# Fitting a nanobody to a bacterial carrier domain

How do you cover a greasy patch of protein without stranding the charges around it? That is the problem posed by this site on a bacterial carrier domain-containing protein. Its helices display leucines and a phenylalanine alongside two arginines, while the adjoining loops add acidic side chains. A binder that pushes water off this surface has to make up for the polar interactions that go with it.

The target sequence is: MNVYQATVLFRRVLENPQVTAESDFFHAGGDSLLATRVLSAVAREYGVELTFEDFLLAPTPAALASTVTGGPR

The starting binder is a nanobody (VHH): EVQLVESGGGLVQPGRSLTLSCAASGFTVSETGNGWYRQAPGKQRELVAAILNGSTFYADSVKGRFTISRDNAKNSIYLQMNSLRPEDTALYYCAADVWSGGKDTFYWGQGTQVTVSS

Predicted complex (target, then binder):
């Protein structure tokens, strides 16, 4: 996952086209149940199962991309 | 069709316990993100607990008192609520984020009322 892919995922889940690579998921309109949509998409598309703790430490597209290495499956 | 049906709400005294149940149909709970929301009168709906792939999340206000779980054999989601307080009074909704037809769709039920009062 690269930063662009992570940013697009955030924009889709939050329905917020103003999201950038450094946007905080929760400041941009997210909550922890919407976060499950992000985590499920990552598992489905990249084969990586993240925990809530993994995501909540730094909930930005840049941080997600850094955590999820590799391409779509 | 996807359905979520909550039950187990009621009127209880402070300090008592309730177990909320959510019977799911049309999808498999173990393959989805699931959660419980609540909405008190005059307040916004808030996430109480969530579960995905064995990982759990709890709002600070309920941490240590509430436990979310799933029973995959019964295709059901539960919320064990212990040490209930008047501020826990709300309409409680079960929610699931279901992947179907190439997209995610949020579903939730009609809610079950929990009232904590002496």
């Amino acid at each position: 996952m690269n930063v662009y892919q992570a940013t697009v995922l955030f924009r889709r889940v939050l329905e917020n086209p103003q999201v950038t690579a450094e946007s905080d998921f929760f400041h941009a309109g997210g909550d922890s149940l919407l976060a499950t949509r992000v985590l499920s998409a990552v598992a489905r598309e990249y084969g990586v199962e993240l925990t809530f703790e993994d995501f909540l430490l730094a909930p930005t597209p840049a941080a997600l991309a850094s955590t999820v290495t590799g391409g779509p499956r | 069709e996807v359905q979520l049906v909550e039950s187990g709400g009621g009127l209880v005294q402070p300090g008592r316990s309730l177990t909320l149940s959510c019977a799911a149909s049309g999808f498999t709970v173990s393959e989805t993100g699931n959660g419980w929301y609540r909405q008190a009168p005059g307040k916004q709906r808030e996430l109480v607990a969530a579960i995905l792939n064995g990982s759990t999340f709890y709002a600070d206000s309920v941490k240590g008192r509430f436990t979310i779980s799933r029973d995959n054999a019964k295709n059901s989601i539960y919320l064990q609520m212990n040490s209930l307080r008047p501020e826990d009074t709300a309409l409680y909704y079960c929610a699931a984020d279901v992947w179907s037809g190439g997209k995610d769709t949020f579903y939730w039920g009609q809610g079950t009322q929990v009232t904590v009062s002496s």

All structures and outcomes here are computed by a model, and none is measured. Numbering runs sequentially along each chain and follows no antibody scheme. Every mutation is in the nanobody, whose binding loops are CDR1, CDR2 and CDR3. Each mutant is compared with the baseline, the best design so far, which is initially the starting sequence.

1. What does G33V do in CDR1? It is predicted to impair binding severely. The binder's Gly33 only grazes target Thr36, and with valine there the model cannot place the nanobody reliably. Glycine has no side chain, so a plausible reading is that a branched one has no room.

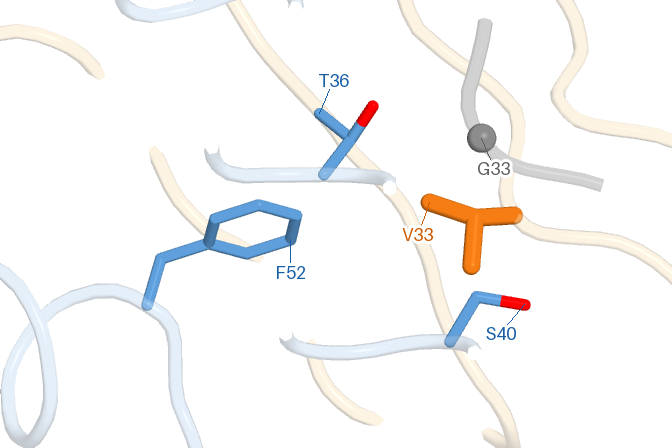
G33V near target Thr36, Ser40 and Phe52, with the old residue in gray, the new one in orange and the target's residues in blue. The close-ups each come from a single predicted structure, whose polar contacts are dashed; only those that persist from model to model count as bonds in the text.

2. How does W99L fare in CDR3? Predicted affinity is essentially unchanged, and the baseline stays. The binder's Trp99 rests against target Arg44, and leucine does the same. Aromatic rings can attract arginine's positive charge, but this contact does not appear to depend on that.

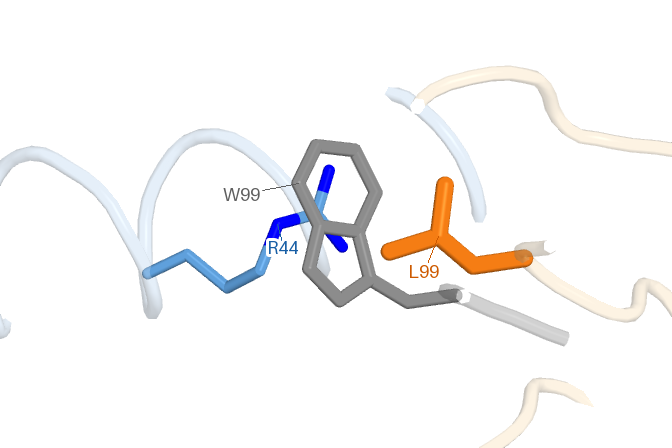
W99L beside target Arg44.

3. What if F57H in CDR2 is paired with D97L in CDR3? The mutant is about level with the baseline by the score and is not kept. His57 retains the contacts with target Ser32, Phe52 and Leu56 and adds a hydrogen bond to Ser32. Leu97 still touches target Arg37 but gives up the salt bridge. A gain and a loss may cancel, or both may matter little.

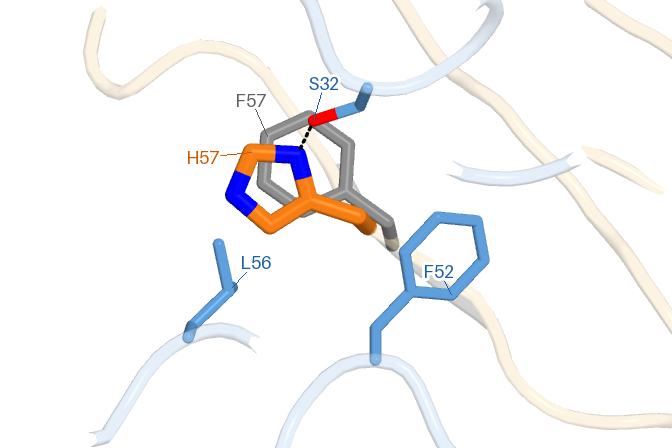
F57H among target Ser32, Phe52 and Leu56.

4. What about a different ring in CDR3, with W99Y? This mutant is expected to bind about as well as the baseline, so tryptophan remains. Tyrosine also lies against target Arg44, which suggests that several bulky side chains can serve here.

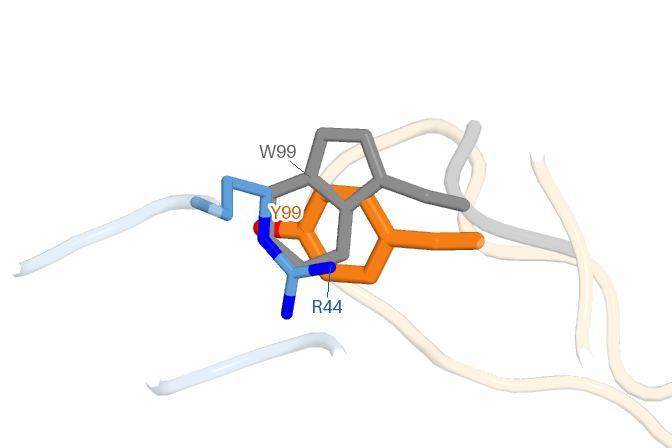
W99Y next to target Arg44.

5. What happens when W99Y comes with a second CDR3 mutation, D104E? Predicted affinity holds steady, and neither is adopted. Tyr99 meets target Arg44 as before. Glu104, one carbon longer than aspartate, preserves both the contact with target Arg37 and the salt bridge to Arg44, so the chemistry scarcely changes.

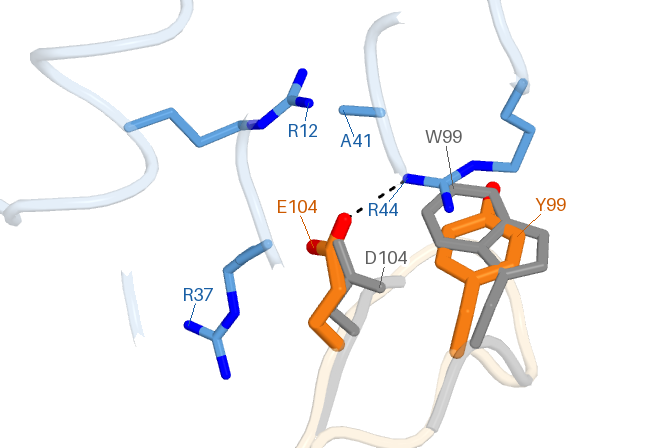
D104E and W99Y with target Arg12, Arg37, Ala41 and Arg44.

6. How does the complex respond to G35E in CDR1? The mutation is predicted to destabilize it greatly. The binder's Gly35 sits just within reach of target Leu33, and the glutamate mutant yields no dependable binding arrangement. A long, charged side chain probably struggles for both space and water beside that leucine.

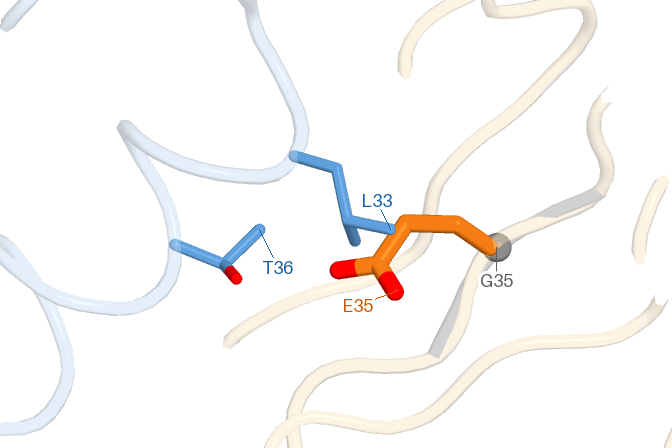
G35E laid onto the baseline's pose, near target Leu33 and Thr36.

7. Does A95I, at the base of CDR3, make a difference? It is predicted to leave binding much as it is, and alanine stays. Isoleucine turns a marginal contact with target Leu33 into real hydrophobic packing, yet the extra contact brings no evident benefit.

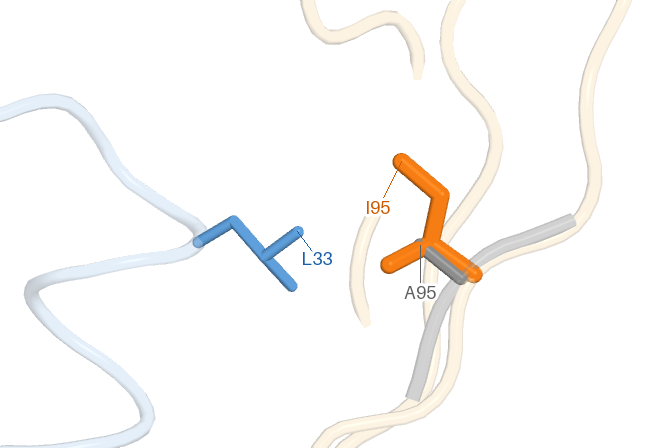
A95I beside target Leu33.

8. What comes of N53R in CDR2? Predicted affinity is higher, and this mutant becomes the baseline. Asn53 hardly reaches target Glu49, whereas arginine lies along it, forms a salt bridge with it and donates a hydrogen bond to the backbone of target Leu50. Length and positive charge both seem to suit this acidic loop.

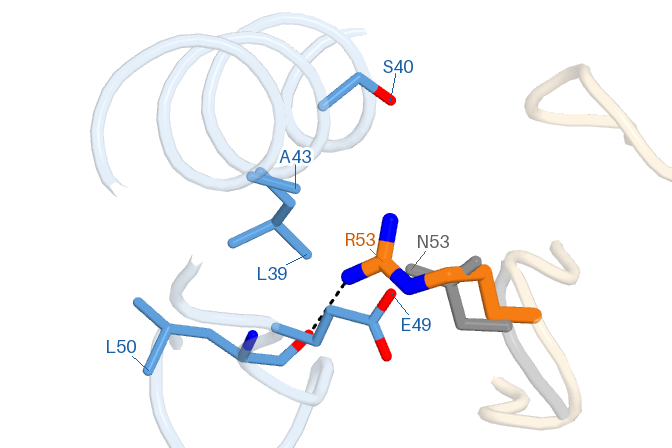
N53R with target Ala43, Glu49, Leu50 and their neighbors.

9. How does F57W play out in the same binder loop? It is predicted to stabilize the complex and is carried forward with Arg53. Tryptophan keeps the contacts with target Ser32 and Phe52, lets go of Leu56 and gains a hydrogen bond to Ser32. Histidine makes such a bond too in mutant 3, so the advantage may lie in combining it with a broader ring.

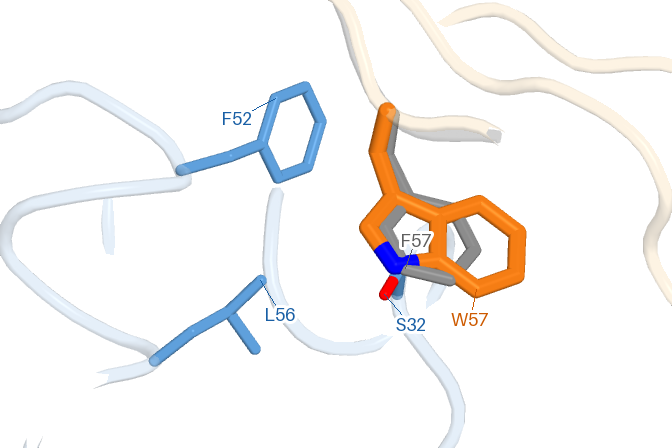
F57W alongside target Ser32, Phe52 and Leu56.

10. What is the effect of N34M in CDR1 together with F106E in CDR3? The pair is superior by the score, and both join the baseline. Met34, like the asparagine it replaces, only brushes target Leu33. Glu106 loses phenylalanine's packing against Leu33 and has just faint contact with it and with target Arg37. An acid near that arginine could help, but the contacts do not explain the gain, and neither mutation can be credited alone.

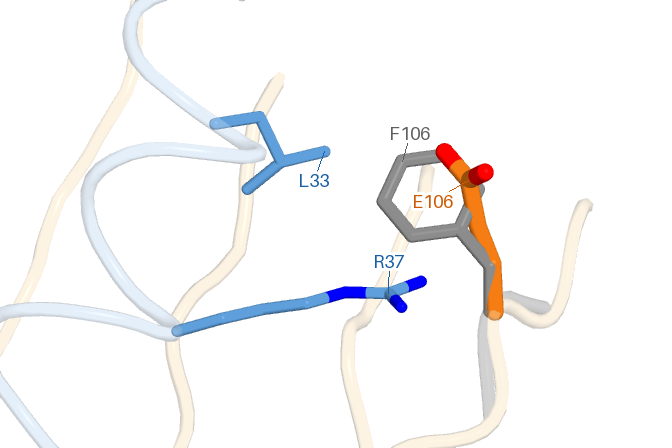
F106E near target Leu33 and Arg37.

11. Where does S55Y in CDR2 lead? The mutant is expected to be a much weaker binder. Ser55 nestles against target Thr51 and Phe52 and hydrogen bonds to the backbone of Phe52. Tyrosine touches both residues but loses the bond, presumably because its ring holds the hydroxyl too far out.

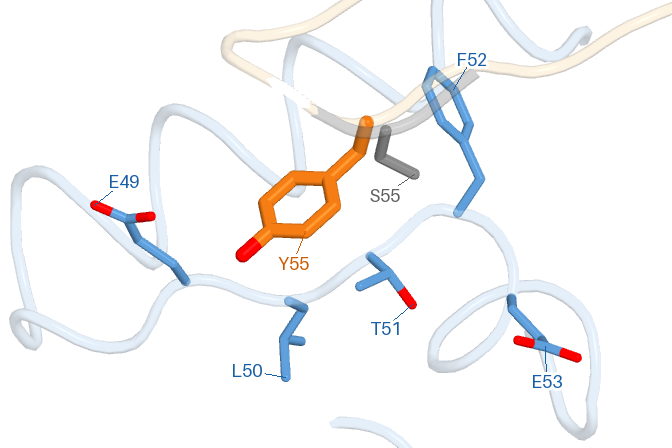
S55Y beside the target stretch from Glu49 to Glu53.

12. What if M34N restores the CDR1 asparagine while W57L changes CDR2? Predicted affinity is far lower. Asn34 has no lasting contact with the target, and Leu57 touches target Phe52 and Leu56 but loses both packing and hydrogen bonding with Ser32. In the binder's framework, Tyr37 trades its bond to target Asp31 for others, and both it and Leu47 stop packing against target Leu33. Losing tryptophan is a likely contributor, though the two mutations are not separated.

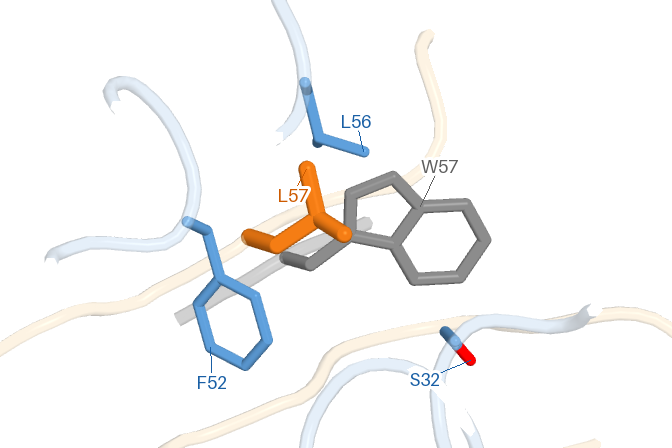
W57L with target Ser32, Phe52 and Leu56.

13. How does an aromatic side chain, introduced by R53Y, do in CDR2? It is predicted to impair binding. Tyrosine leans on target Ala43 and Glu49 but cannot form arginine's salt bridge with the glutamate. The added packing apparently does not pay for the lost charge pair.

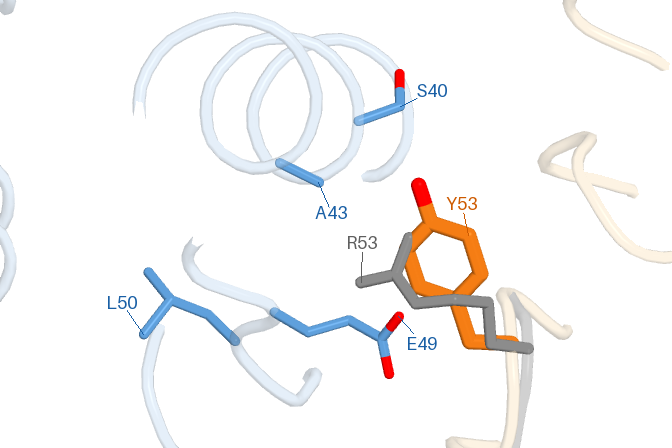
R53Y near target Ser40, Ala43, Glu49 and Leu50.

14. And the same ring without its hydroxyl, R53F? This mutant is also inferior to the baseline by the score. Phenylalanine contacts target Ala43 and Glu49 just as tyrosine does. The shared result points to the missing positive charge more than to any trouble with the hydroxyl.

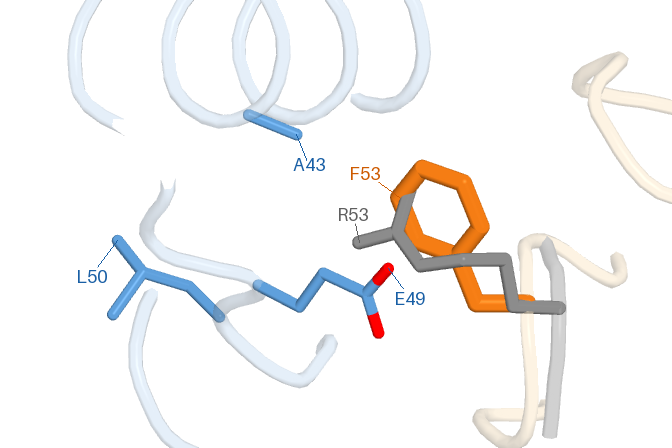
R53F beside target Ala43, Glu49 and Leu50.

15. What do I51Y in CDR2 and D104E in CDR3 do together? They are predicted to destabilize the complex. Glu104 makes a salt bridge to target Arg44 that Asp104 lacks in the current baseline. Tyr51 only skims target Thr36 and Phe52, while its binder neighbor Leu52 loses contact with that phenylalanine. Since D104E is tolerated in mutant 5, I51Y is the likelier cause, though it is not tested alone.

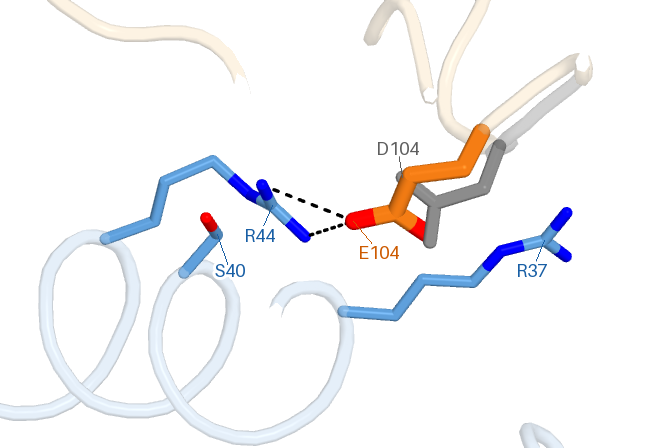
D104E with target Arg37, Ser40 and Arg44.

16. How about R53G in CDR2 combined with W99Y in CDR3? The result is expected to be a weaker binder. Tyr99 maintains the contact with target Arg44, but Gly53 loses the salt bridge to target Glu49 and finds no consistent partner. W99Y alone is neutral in mutant 4, so removing arginine probably accounts for the decline.

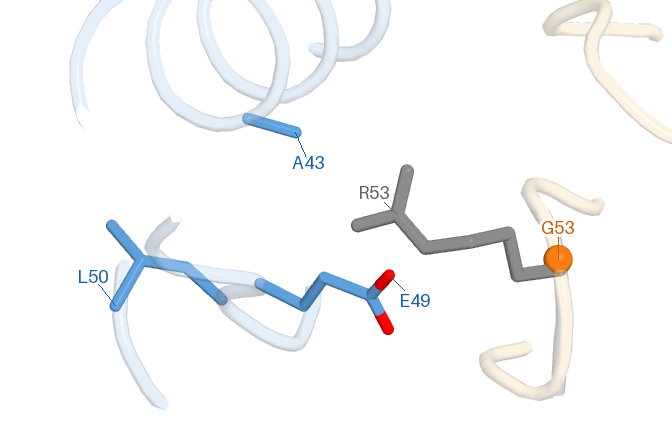
R53G near target Ala43, Glu49 and Leu50.

17. What follows when A50L in CDR2 accompanies W99Y? The pair is predicted to impair binding sharply. Tyr99 still meets target Arg44, while Leu50 reaches target Thr36 as well as Phe52, and the nanobody shifts on the surface. Some new contacts form, but the binder's Tyr37 loses its hydrogen bond to target Asp31, and its Leu47 and Leu52 come away from target Leu33 and Leu39, respectively. Leucine may act as a wedge where alanine fits snugly.

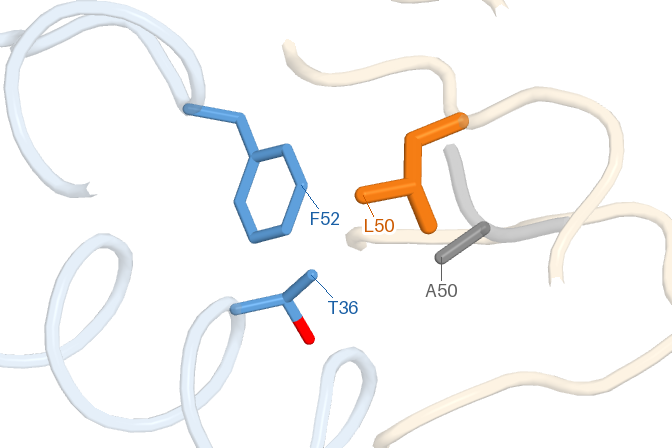
A50L beside target Thr36 and Phe52.

The best design overall is mutant 10, which carries N34M, N53R, F57W and F106E. Its predicted affinity is far higher than that of the starting nanobody, and the model is confident in its interface.

Its sequence is: EVQLVESGGGLVQPGRSLTLSCAASGFTVSETGMGWYRQAPGKQRELVAAILRGSTWYADSVKGRFTISRDNAKNSIYLQMNSLRPEDTALYYCAADVWSGGKDTEYWGQGTQVTVSS

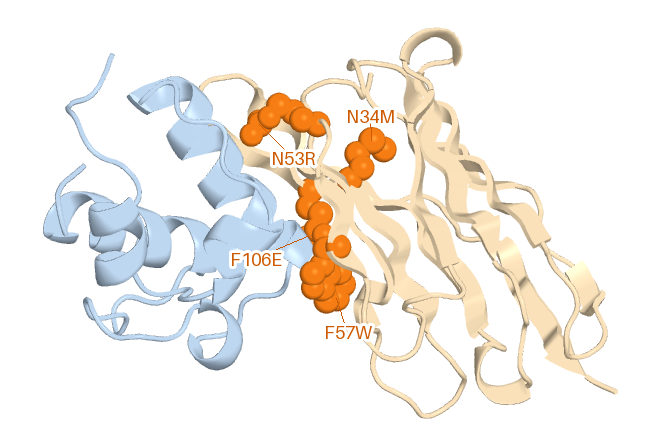
The whole final complex, with the target in pale blue, the binder in pale orange and the side chains that differ from the start as orange spheres.

So what does this target want? The predictions favor a close hydrophobic fit secured by well-placed polar groups. In CDR2, Ala50, Leu52, Ser55 and Trp57 gather around target Phe52. Binder position 55 does best with a small residue that can bond to the target backbone, position 57 with a large ring that also bonds to target Ser32, and position 53 with a long, positive side chain facing target Glu49. From the framework, Tyr37 and Leu47 cover target Leu33, with the tyrosine bonding to target Asp31.

CDR3 faces the target's arginines and looks more forgiving. Its Asp97 and Asp104 meet target Arg37, and position 99 accepts tryptophan, tyrosine or leucine against target Arg44. The binder's Met34 and Glu106 are favored as a pair, for reasons that remain unclear.

The predictions argue against enlarging the binder's Gly33, Gly35 or Ser55, probably against added bulk at its positions 50 and 51, and against removing the charge at 53. On this surface, they favor keeping the small residues small and preserving CDR2's hydrogen bonds and salt bridge over simply adding more contact.